The starting design is a helical minibinder of 94 residues that sits against a DUF1499 domain-containing protein from Salinivibrio, covering a strand, nearby loops and the edge of a helix. All structures and outcomes described here are computed predictions, and none has been tested experimentally.

Target sequence: MGKNLLGLIVLFTLFGCSKGGPMAKQPPVTACGDSPNCVSTEDTRATFQLAPLPLANTDVALATIVEKIASMPGAQVVAAQENYAHLRFTTRVLRFVDDVEVSLSDNQLALRSASRIGYYDFGANRRRADAIRRTLVEAKLVRPSGDH

Starting binder sequence: GFTARDILVALADPDRFQELRDLALADEEDPEVREAIEAFFDELARRLEEVREEAGDDEDELAERALEALRELSEQPPYRIMAGSLVERIEARQ

Folding the sequences together gives this model.
Amino acid sequence: MGKNLLGLIVLFTLFGCSKGGPMAKQPPVTACGDSPNCVSTEDTRATFQLAPLPLANTDVALATIVEKIASMPGAQVVAAQENYAHLRFTTRVLRFVDDVEVSLSDNQLALRSASRIGYYDFGANRRRADAIRRTLVEAKLVRPSGDH
Amino acid sequence: GFTARDILVALADPDRFQELRDLALADEEDPEVREAIEAFFDELARRLEEVREEAGDDEDELAERALEALRELSEQPPYRIMAGSLVERIEARQ
Repeated sequence: MGKNLLGLIVLFTLFGCSKGGPMAKQPPVTACGDSPNCVSTEDTRATFQLAPLPLANTDVALATIVEKIASMPGAQVVAAQENYAHLRFTTRVLRFVDDVEVSLSDNQLALRSASRIGYYDFGANRRRADAIRRTLVEAKLVRPSGDH
Repeated sequence: GFTARDILVALADPDRFQELRDLALADEEDPEVREAIEAFFDELARRLEEVREEAGDDEDELAERALEALRELSEQPPYRIMAGSLVERIEARQ
């Protein structure tokens, strides 16, 4: 009975992922959890999905996108890196704090907007993601849906 | 900043309450979800009217009674999710 063989296989895969690869340099914009308080371009489930955000052209820098998002009401940049940024947004009425994460991937903007706590967000994160899309389309940083 | 007390006072303000209700229904197209949102805000409005009458101009009393109302609604199945979500977020600010 080869119990030790299974342990060796798991150990090899863990060691293979730990050193200095390109994947370690990219903070992930990920799918949502299970609470309906999040939307993401990286999720495929209807409740959580955001339509893609294709860049207007290959020259659009993440820093330019972040600057435009940061100009929106309630926005504050928390962290910015070469290919990742984290902003927080304060909601209008009750001043709850939600997190926005962005990254560039394959000529598209990966975007996630999520609440920190509370199961239901009253539509705040989807409404915010839609406002971000409109803002970036108006600034000609992202292409409109349907390829205008 | 904007504290738990400030959140509860804002929630009890009829104009701010109506703005939150309108935002919660914006872009929600599922009629079953819309009906649940409307039922919650209708009941919360009724409870907050009582809270305002009992607290008068005392904002500490207003906030305390508004939180109590939300906690009570969070124990009732039709309102549990929405009231519970507000309670969680408000208590995180305390």

The binder's Phe2, Ile7, Leu11 and Leu20 gather around the target's Leu94, while its Ala24, Phe40, Phe41, Met82 and Leu86 surround the target's Phe122. Binder helix 5 runs past target Phe96 and the loop from Ser115 to Tyr120, and helix 2 reaches target Arg92 and Arg127. Each design is made from the parent sequence, meaning the best one so far, and is compared with it.

## Design 1

What happens on changing arginine 89 to phenylalanine? This helix 5 arginine lies against target Phe96, Ile117, Gly118 and Asp121, and hydrogen-bonds to Ser115 and the backbone of Ile117 and Tyr120.

Result: The edit is predicted to be very harmful, and the binder has no reliable placement. A phenyl ring cannot replace the arginine's hydrogen bonds, which is the likely cause.

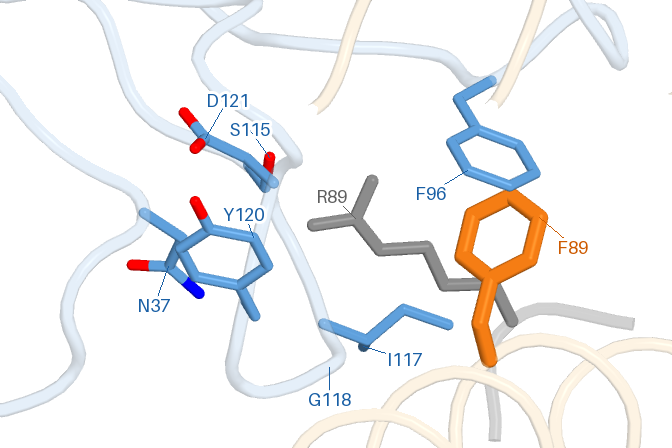
Arginine 89 (gray) to phenylalanine (orange), with target residues in blue, including Phe96, Ser115, Ile117 and Tyr120. Here and below, any dashes link polar atoms that lie close in one sampled model; the description keeps to bonds found in a majority of the models.

## Design 2

How does the binder respond to changing arginine 89 to alanine, which puts a small side chain between target Phe96 and the Ser115 loop?

Result: This design is predicted to bind far more weakly, with no dependable pose. Alanine is too small to crowd the site, so the loss of arginine's reach and polar contacts seems sufficient to do the damage.

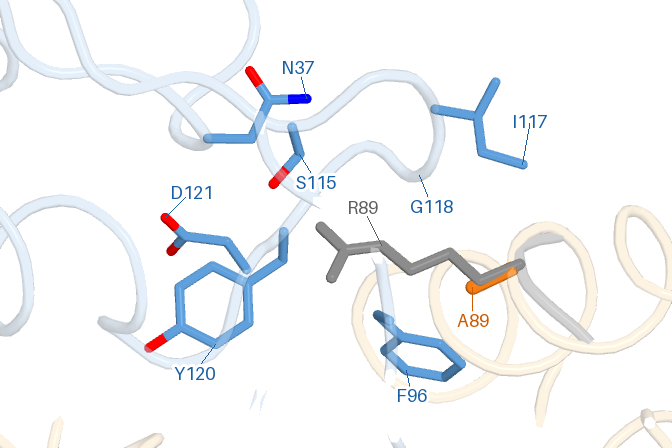
Arginine 89 to alanine, overlaid on the parent's pose near target Phe96, Ser115 and Ile117.

## Design 3

What follows from changing arginine 93 to glutamine? The arginine sits in the binder's C-terminal loop and hydrogen-bonds to the backbone of target Arg95.

Result: The edit is computed to be favorable and enters the parent sequence. Gln93 makes no consistent contact with the target, so the contacts do not explain the gain. Removing a positive charge near target Arg95 may play a part.

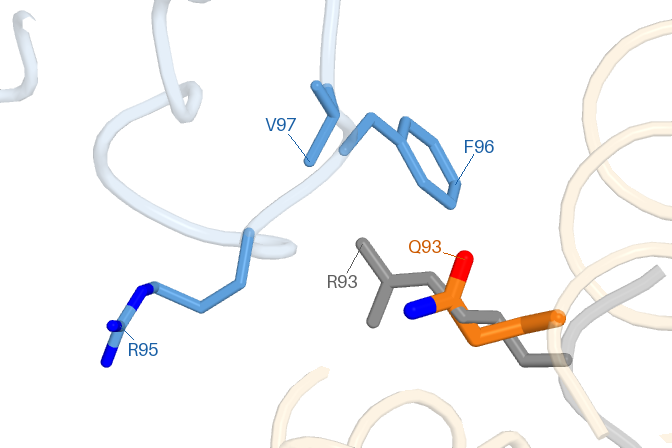
Arginine 93 to glutamine, beside target Arg95, Phe96 and Val97.

## Design 4

What is the effect of changing phenylalanine 2 to serine? In the binder's N-terminal loop, the ring rests on target Leu94 and Arg95.

Result: The edit is predicted to destabilize the complex severely, leaving the binder's position uncertain. A small polar serine probably cannot cover the hydrophobic surface of Leu94 as the ring does.

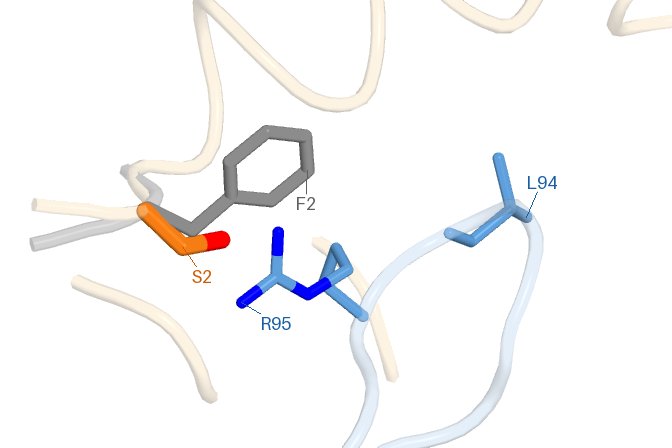
Phenylalanine 2 to serine, overlaid on the parent's pose beside target Leu94 and Arg95.

## Design 5

What comes of pairing isoleucine 7 to alanine with aspartate 27 to glutamine? Ile7, in helix 1, contacts target Leu94 and Phe96. Asp27, in a loop, only grazes target Arg127, and in the starting design it lies near target Asp130.

Result: The pair is predicted to be very helpful, and both edits are carried forward. Ala7 just brushes Leu94, while Gln27 rests against Arg127 and hydrogen-bonds to Asp130. Elsewhere, binder Gln93 now meets target Phe96 and hydrogen-bonds to the backbone of Leu94 and Arg95, and binder Glu88 leaves target Gly118. Replacing a repelling charge near Asp130 with a hydrogen-bonding amide is a plausible benefit, but neither edit is tried alone, so the credit cannot be assigned.

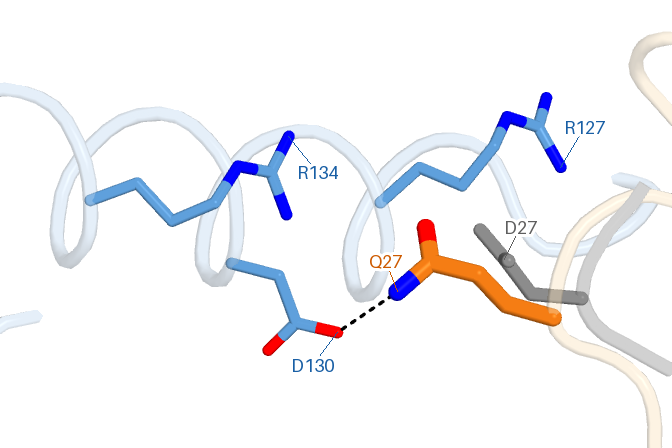
Aspartate 27 to glutamine, with target Arg127, Asp130 and Arg134.

## Design 6

How does phenylalanine 2 to isoleucine combine with arginine 89 to phenylalanine? Phe2 touches target Leu94 and Arg95. In the current parent sequence, Arg89 forms a salt bridge with target Asp98, hydrogen-bonds to Ser115 and the backbone of Val97 and Ile117, and lies against Phe96, Ile117 and Gly118.

Result: Much weaker binding is predicted, and no trustworthy pose emerges. Phenylalanine at position 89 is very unfavorable by itself in Design 1 and could account for this, so the effect of Ile2 remains unknown.

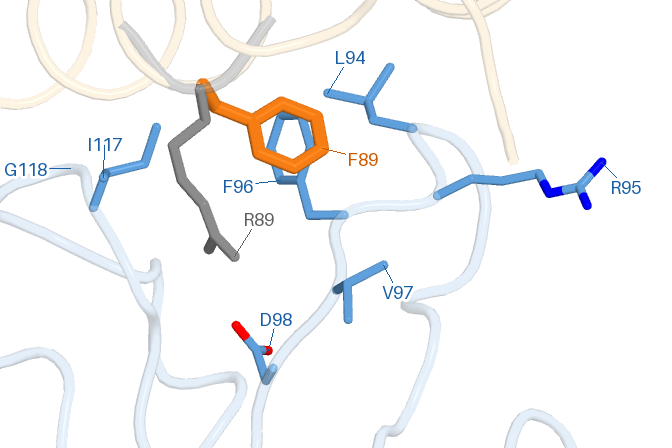
Arginine 89 to phenylalanine, overlaid on the parent's pose near target Phe96, Val97, Asp98 and Ile117.

## Design 7

What about arginine 16 to tyrosine together with arginine 89 to leucine? Arg16, in helix 2, leans on target Val93, and Arg89 links target Asp98 and its strand to the Ser115 loop.

Result: The combination is computed to be highly unfavorable, and the binder cannot be placed with confidence. Leucine offers neither charge nor side-chain hydrogen bonds, which fits the earlier results at position 89, although Tyr16 may also contribute.

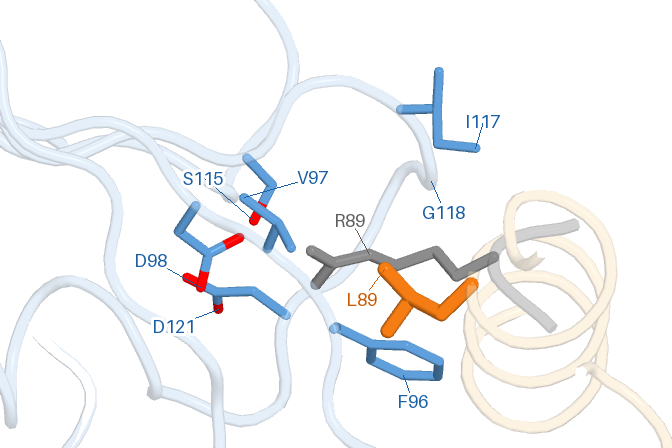
Arginine 89 to leucine, overlaid on the parent's pose near target Phe96, Asp98 and Ser115.

## Design 8

What does changing glutamate 19 to glutamine do? This helix 2 glutamate forms a salt bridge with target Arg92 and touches Val93.

Result: The edit is predicted to be harmless but brings no gain, so the parent sequence stays. Gln19 keeps the Val93 contact without the salt bridge, suggesting that the charge pair adds little.

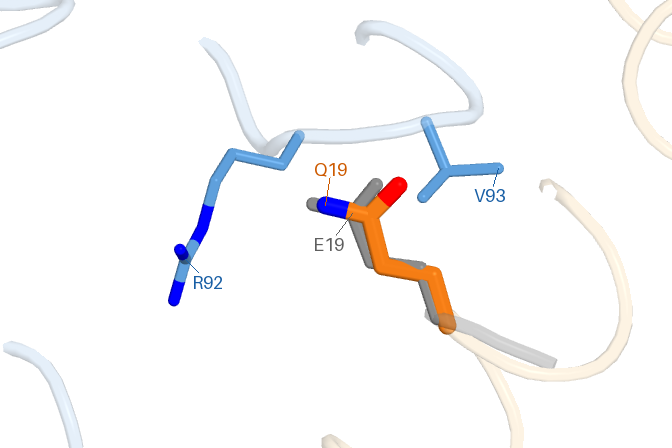
Glutamate 19 to glutamine, next to target Arg92 and Val93.

## Design 9

How does the complex take isoleucine 90 to phenylalanine? The isoleucine, in helix 5, sits against target Phe96.

Result: This design is predicted to bind more weakly. Phe90 reaches target Leu94 as well as Phe96, binder Ala7 and Leu11 settle onto Leu94, and binder Glu88 meets Gly118. However, binder Phe2 loses Leu94, and Gln93 loses its hydrogen bonds to the target backbone. The larger ring appears to displace interactions worth more than those it adds.

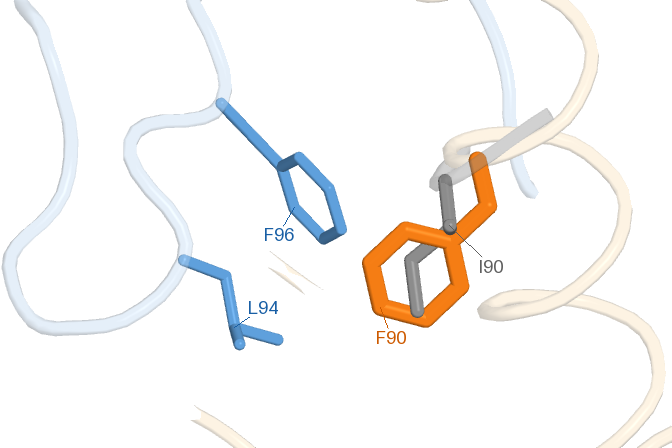
Isoleucine 90 to phenylalanine, with target Leu94 and Phe96.

## Design 10

What is the outcome of serine 85 to proline? From helix 5, the serine touches target Tyr120 and hydrogen-bonds to the backbone of Tyr119 and Tyr120.

Result: Proline is predicted to destabilize the complex greatly, and no reliable pose is found. It lacks serine's hydroxyl and tends to distort helices, and either could be responsible.

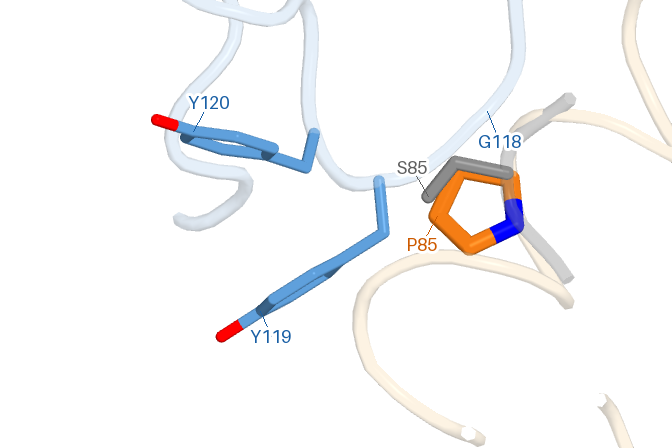
Serine 85 to proline, beside target Gly118, Tyr119 and Tyr120.

## Design 11

How does arginine 89 to tyrosine fare? The edit puts a ring with a hydroxyl where arginine lies on target Phe96 and bonds to Asp98, Ser115 and the nearby backbone.

Result: Tyrosine is predicted to be very harmful, with the binding pose left unresolved. A hydroxyl apparently cannot substitute for a positively charged group that donates hydrogen bonds in several directions.

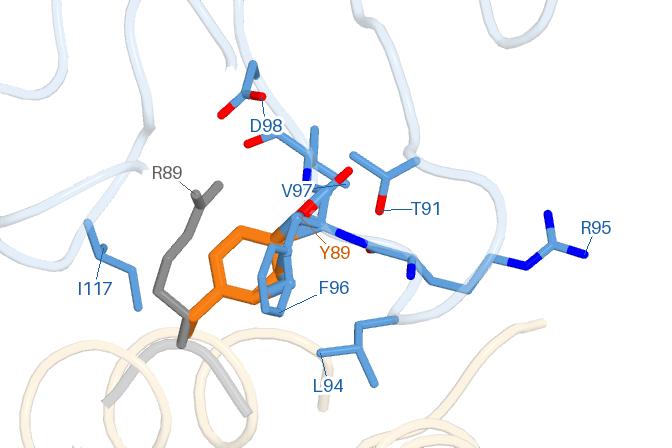
Arginine 89 to tyrosine, near target Phe96, Val97, Asp98 and Ile117.

## Design 12

What happens with glutamate 19 to aspartate? The side chain that pairs with target Arg92 and touches Val93 keeps its charge and becomes one carbon shorter.

Result: The edit is computed to be strongly unfavorable. Asp19 has no lasting target contact, and the binder shifts on the target. Since glutamine is tolerated, reaching Val93 probably matters more than charge, and aspartate's lower helix propensity may add to the cost.

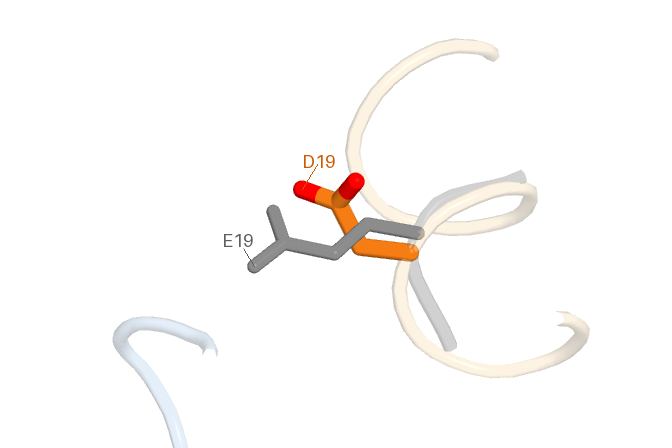
Glutamate 19 to aspartate, with the parent binder overlaid on the new pose and no target residue close enough to show.

## Design 13

What results from isoleucine 90 to leucine, which moves the branch point of the side chain facing target Phe96?

Result: Predicted binding is essentially unchanged, and the parent sequence keeps isoleucine. Leu90 still meets Phe96, while binder Ala7 and Leu11 gain contact with target Leu94. An aliphatic side chain of the same size seems to serve equally well.

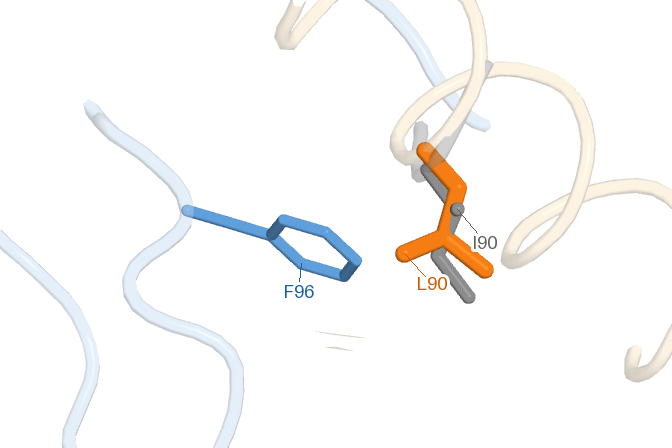
Isoleucine 90 to leucine, against target Phe96.

## Design 14

And what of isoleucine 90 to tyrosine, at the same contact with target Phe96?

Result: The design is predicted to bind far more weakly and lacks a convincing pose. As with phenylalanine, the ring is probably too bulky, and placing a hydroxyl among hydrophobic groups may make matters worse.

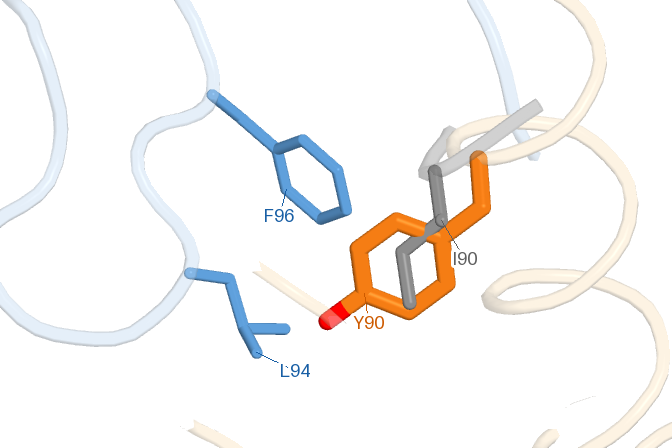
Isoleucine 90 to tyrosine, near target Leu94 and Phe96.

## Design 15

How does glutamate 19 to tyrosine affect the position that touches target Val93 and forms a salt bridge with Arg92?

Result: The edit is computed to be neutral and is not carried forward. Tyr19 lies against both Arg92 and Val93, and binder Glu88 gains a hydrogen bond to the backbone of target Gly118. This supports the idea that position 19 needs enough length to reach Val93, with or without a charge.

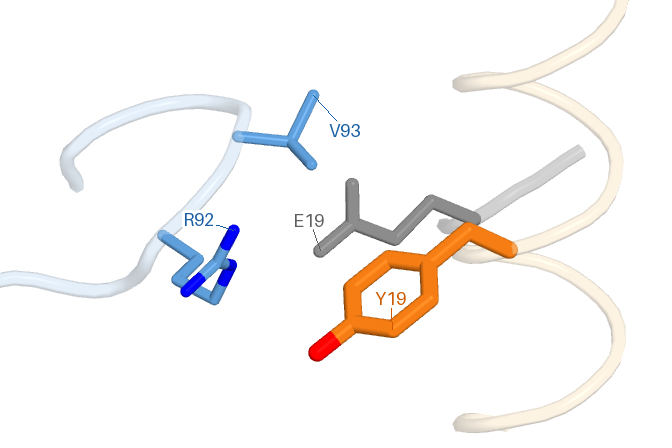
Glutamate 19 to tyrosine, alongside target Arg92 and Val93.

## Design 16

What is the effect of leucine 23 to glutamate? This helix 2 leucine rests on target Arg92 and Arg127, and its backbone hydrogen-bonds to Arg127.

Result: The edit is predicted to stabilize the complex and joins the parent sequence. Glu23 keeps the backbone hydrogen bond but gives up the leucine's packing, and binder Arg89 loses its hydrogen bond to the backbone of target Ile117 and its contact with Gly118. These changes do not explain the gain. A negative charge may suit the neighboring target arginines, though Glu23 forms no salt bridge in the model.

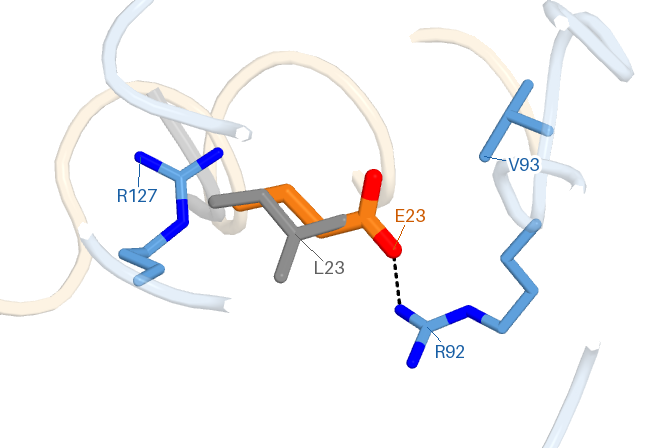
Leucine 23 to glutamate, with target Arg92, Val93 and Arg127.

## Design 17

What comes of combining arginine 16 to leucine with serine 85 to asparagine? Arg16 contacts target Val93, while Ser85 touches target Tyr120 and hydrogen-bonds to its backbone.

Result: Together the edits are predicted to be very harmful, and neither is kept. Leu16 scarcely reaches Val93, whereas Asn85 meets target Gly118 and Tyr120 and hydrogen-bonds to the backbone of Tyr119 and Tyr120. The cost could come from less coverage of Val93 or from fitting a larger residue against the loop, and this design cannot separate the two.

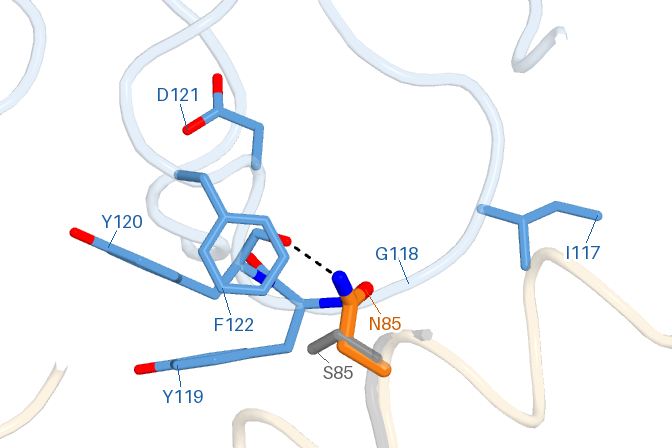
Serine 85 to asparagine, beside the target loop from Ile117 to Phe122.

## The best design

Design 16 is the best overall and is predicted to bind much more tightly than the starting design. It carries isoleucine 7 to alanine, leucine 23 to glutamate, aspartate 27 to glutamine and arginine 93 to glutamine.

Final binder sequence: GFTARDALVALADPDRFQELRDEALAQEEDPEVREAIEAFFDELARRLEEVREEAGDDEDELAERALEALRELSEQPPYRIMAGSLVERIEAQQ

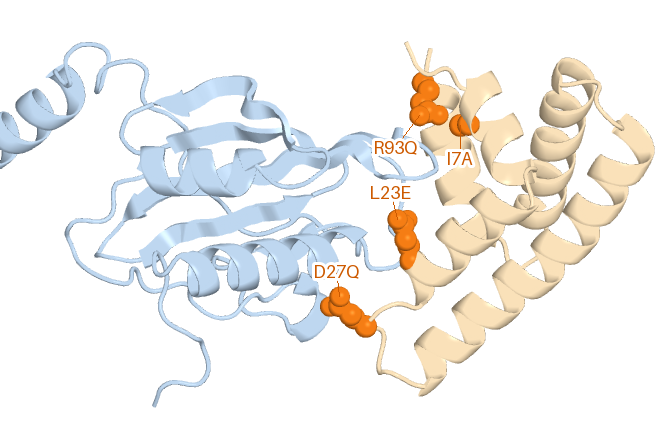
The whole final complex, with the target pale blue, the binder pale orange and the side chains that differ from the start as orange spheres.

## What does this target want from a binder?

The predictions most consistently favor arginine at binder position 89, where it lies on target Phe96, pairs with Asp98 and hydrogen-bonds to Ser115 and the Val97 backbone. Every design that replaces it fares far worse. On the same helix, they favor serine at 85 against the backbone of target Tyr120, and isoleucine or leucine at 90 against Phe96. Proline at 85 and aromatic rings at 90 are disfavored.

The predictions also favor covering the target's Val93 and Leu94, with phenylalanine rather than serine at binder position 2 and a side chain of sufficient reach at 19. Glutamate, glutamine and tyrosine all serve there, but aspartate does not. The hydrophobic binder residues around target Phe122 remain in contact in the best design, although no edit tests them.

At the edges of the interface, the predictions favor glutamate at 23 near target Arg127 and neutral glutamine at 93 near target Arg95. They also favor glutamine at 27, tested only together with alanine at 7. The likely lesson is to preserve the central arginine and the close hydrophobic fit, while avoiding charges at the rim that face like charges on the target.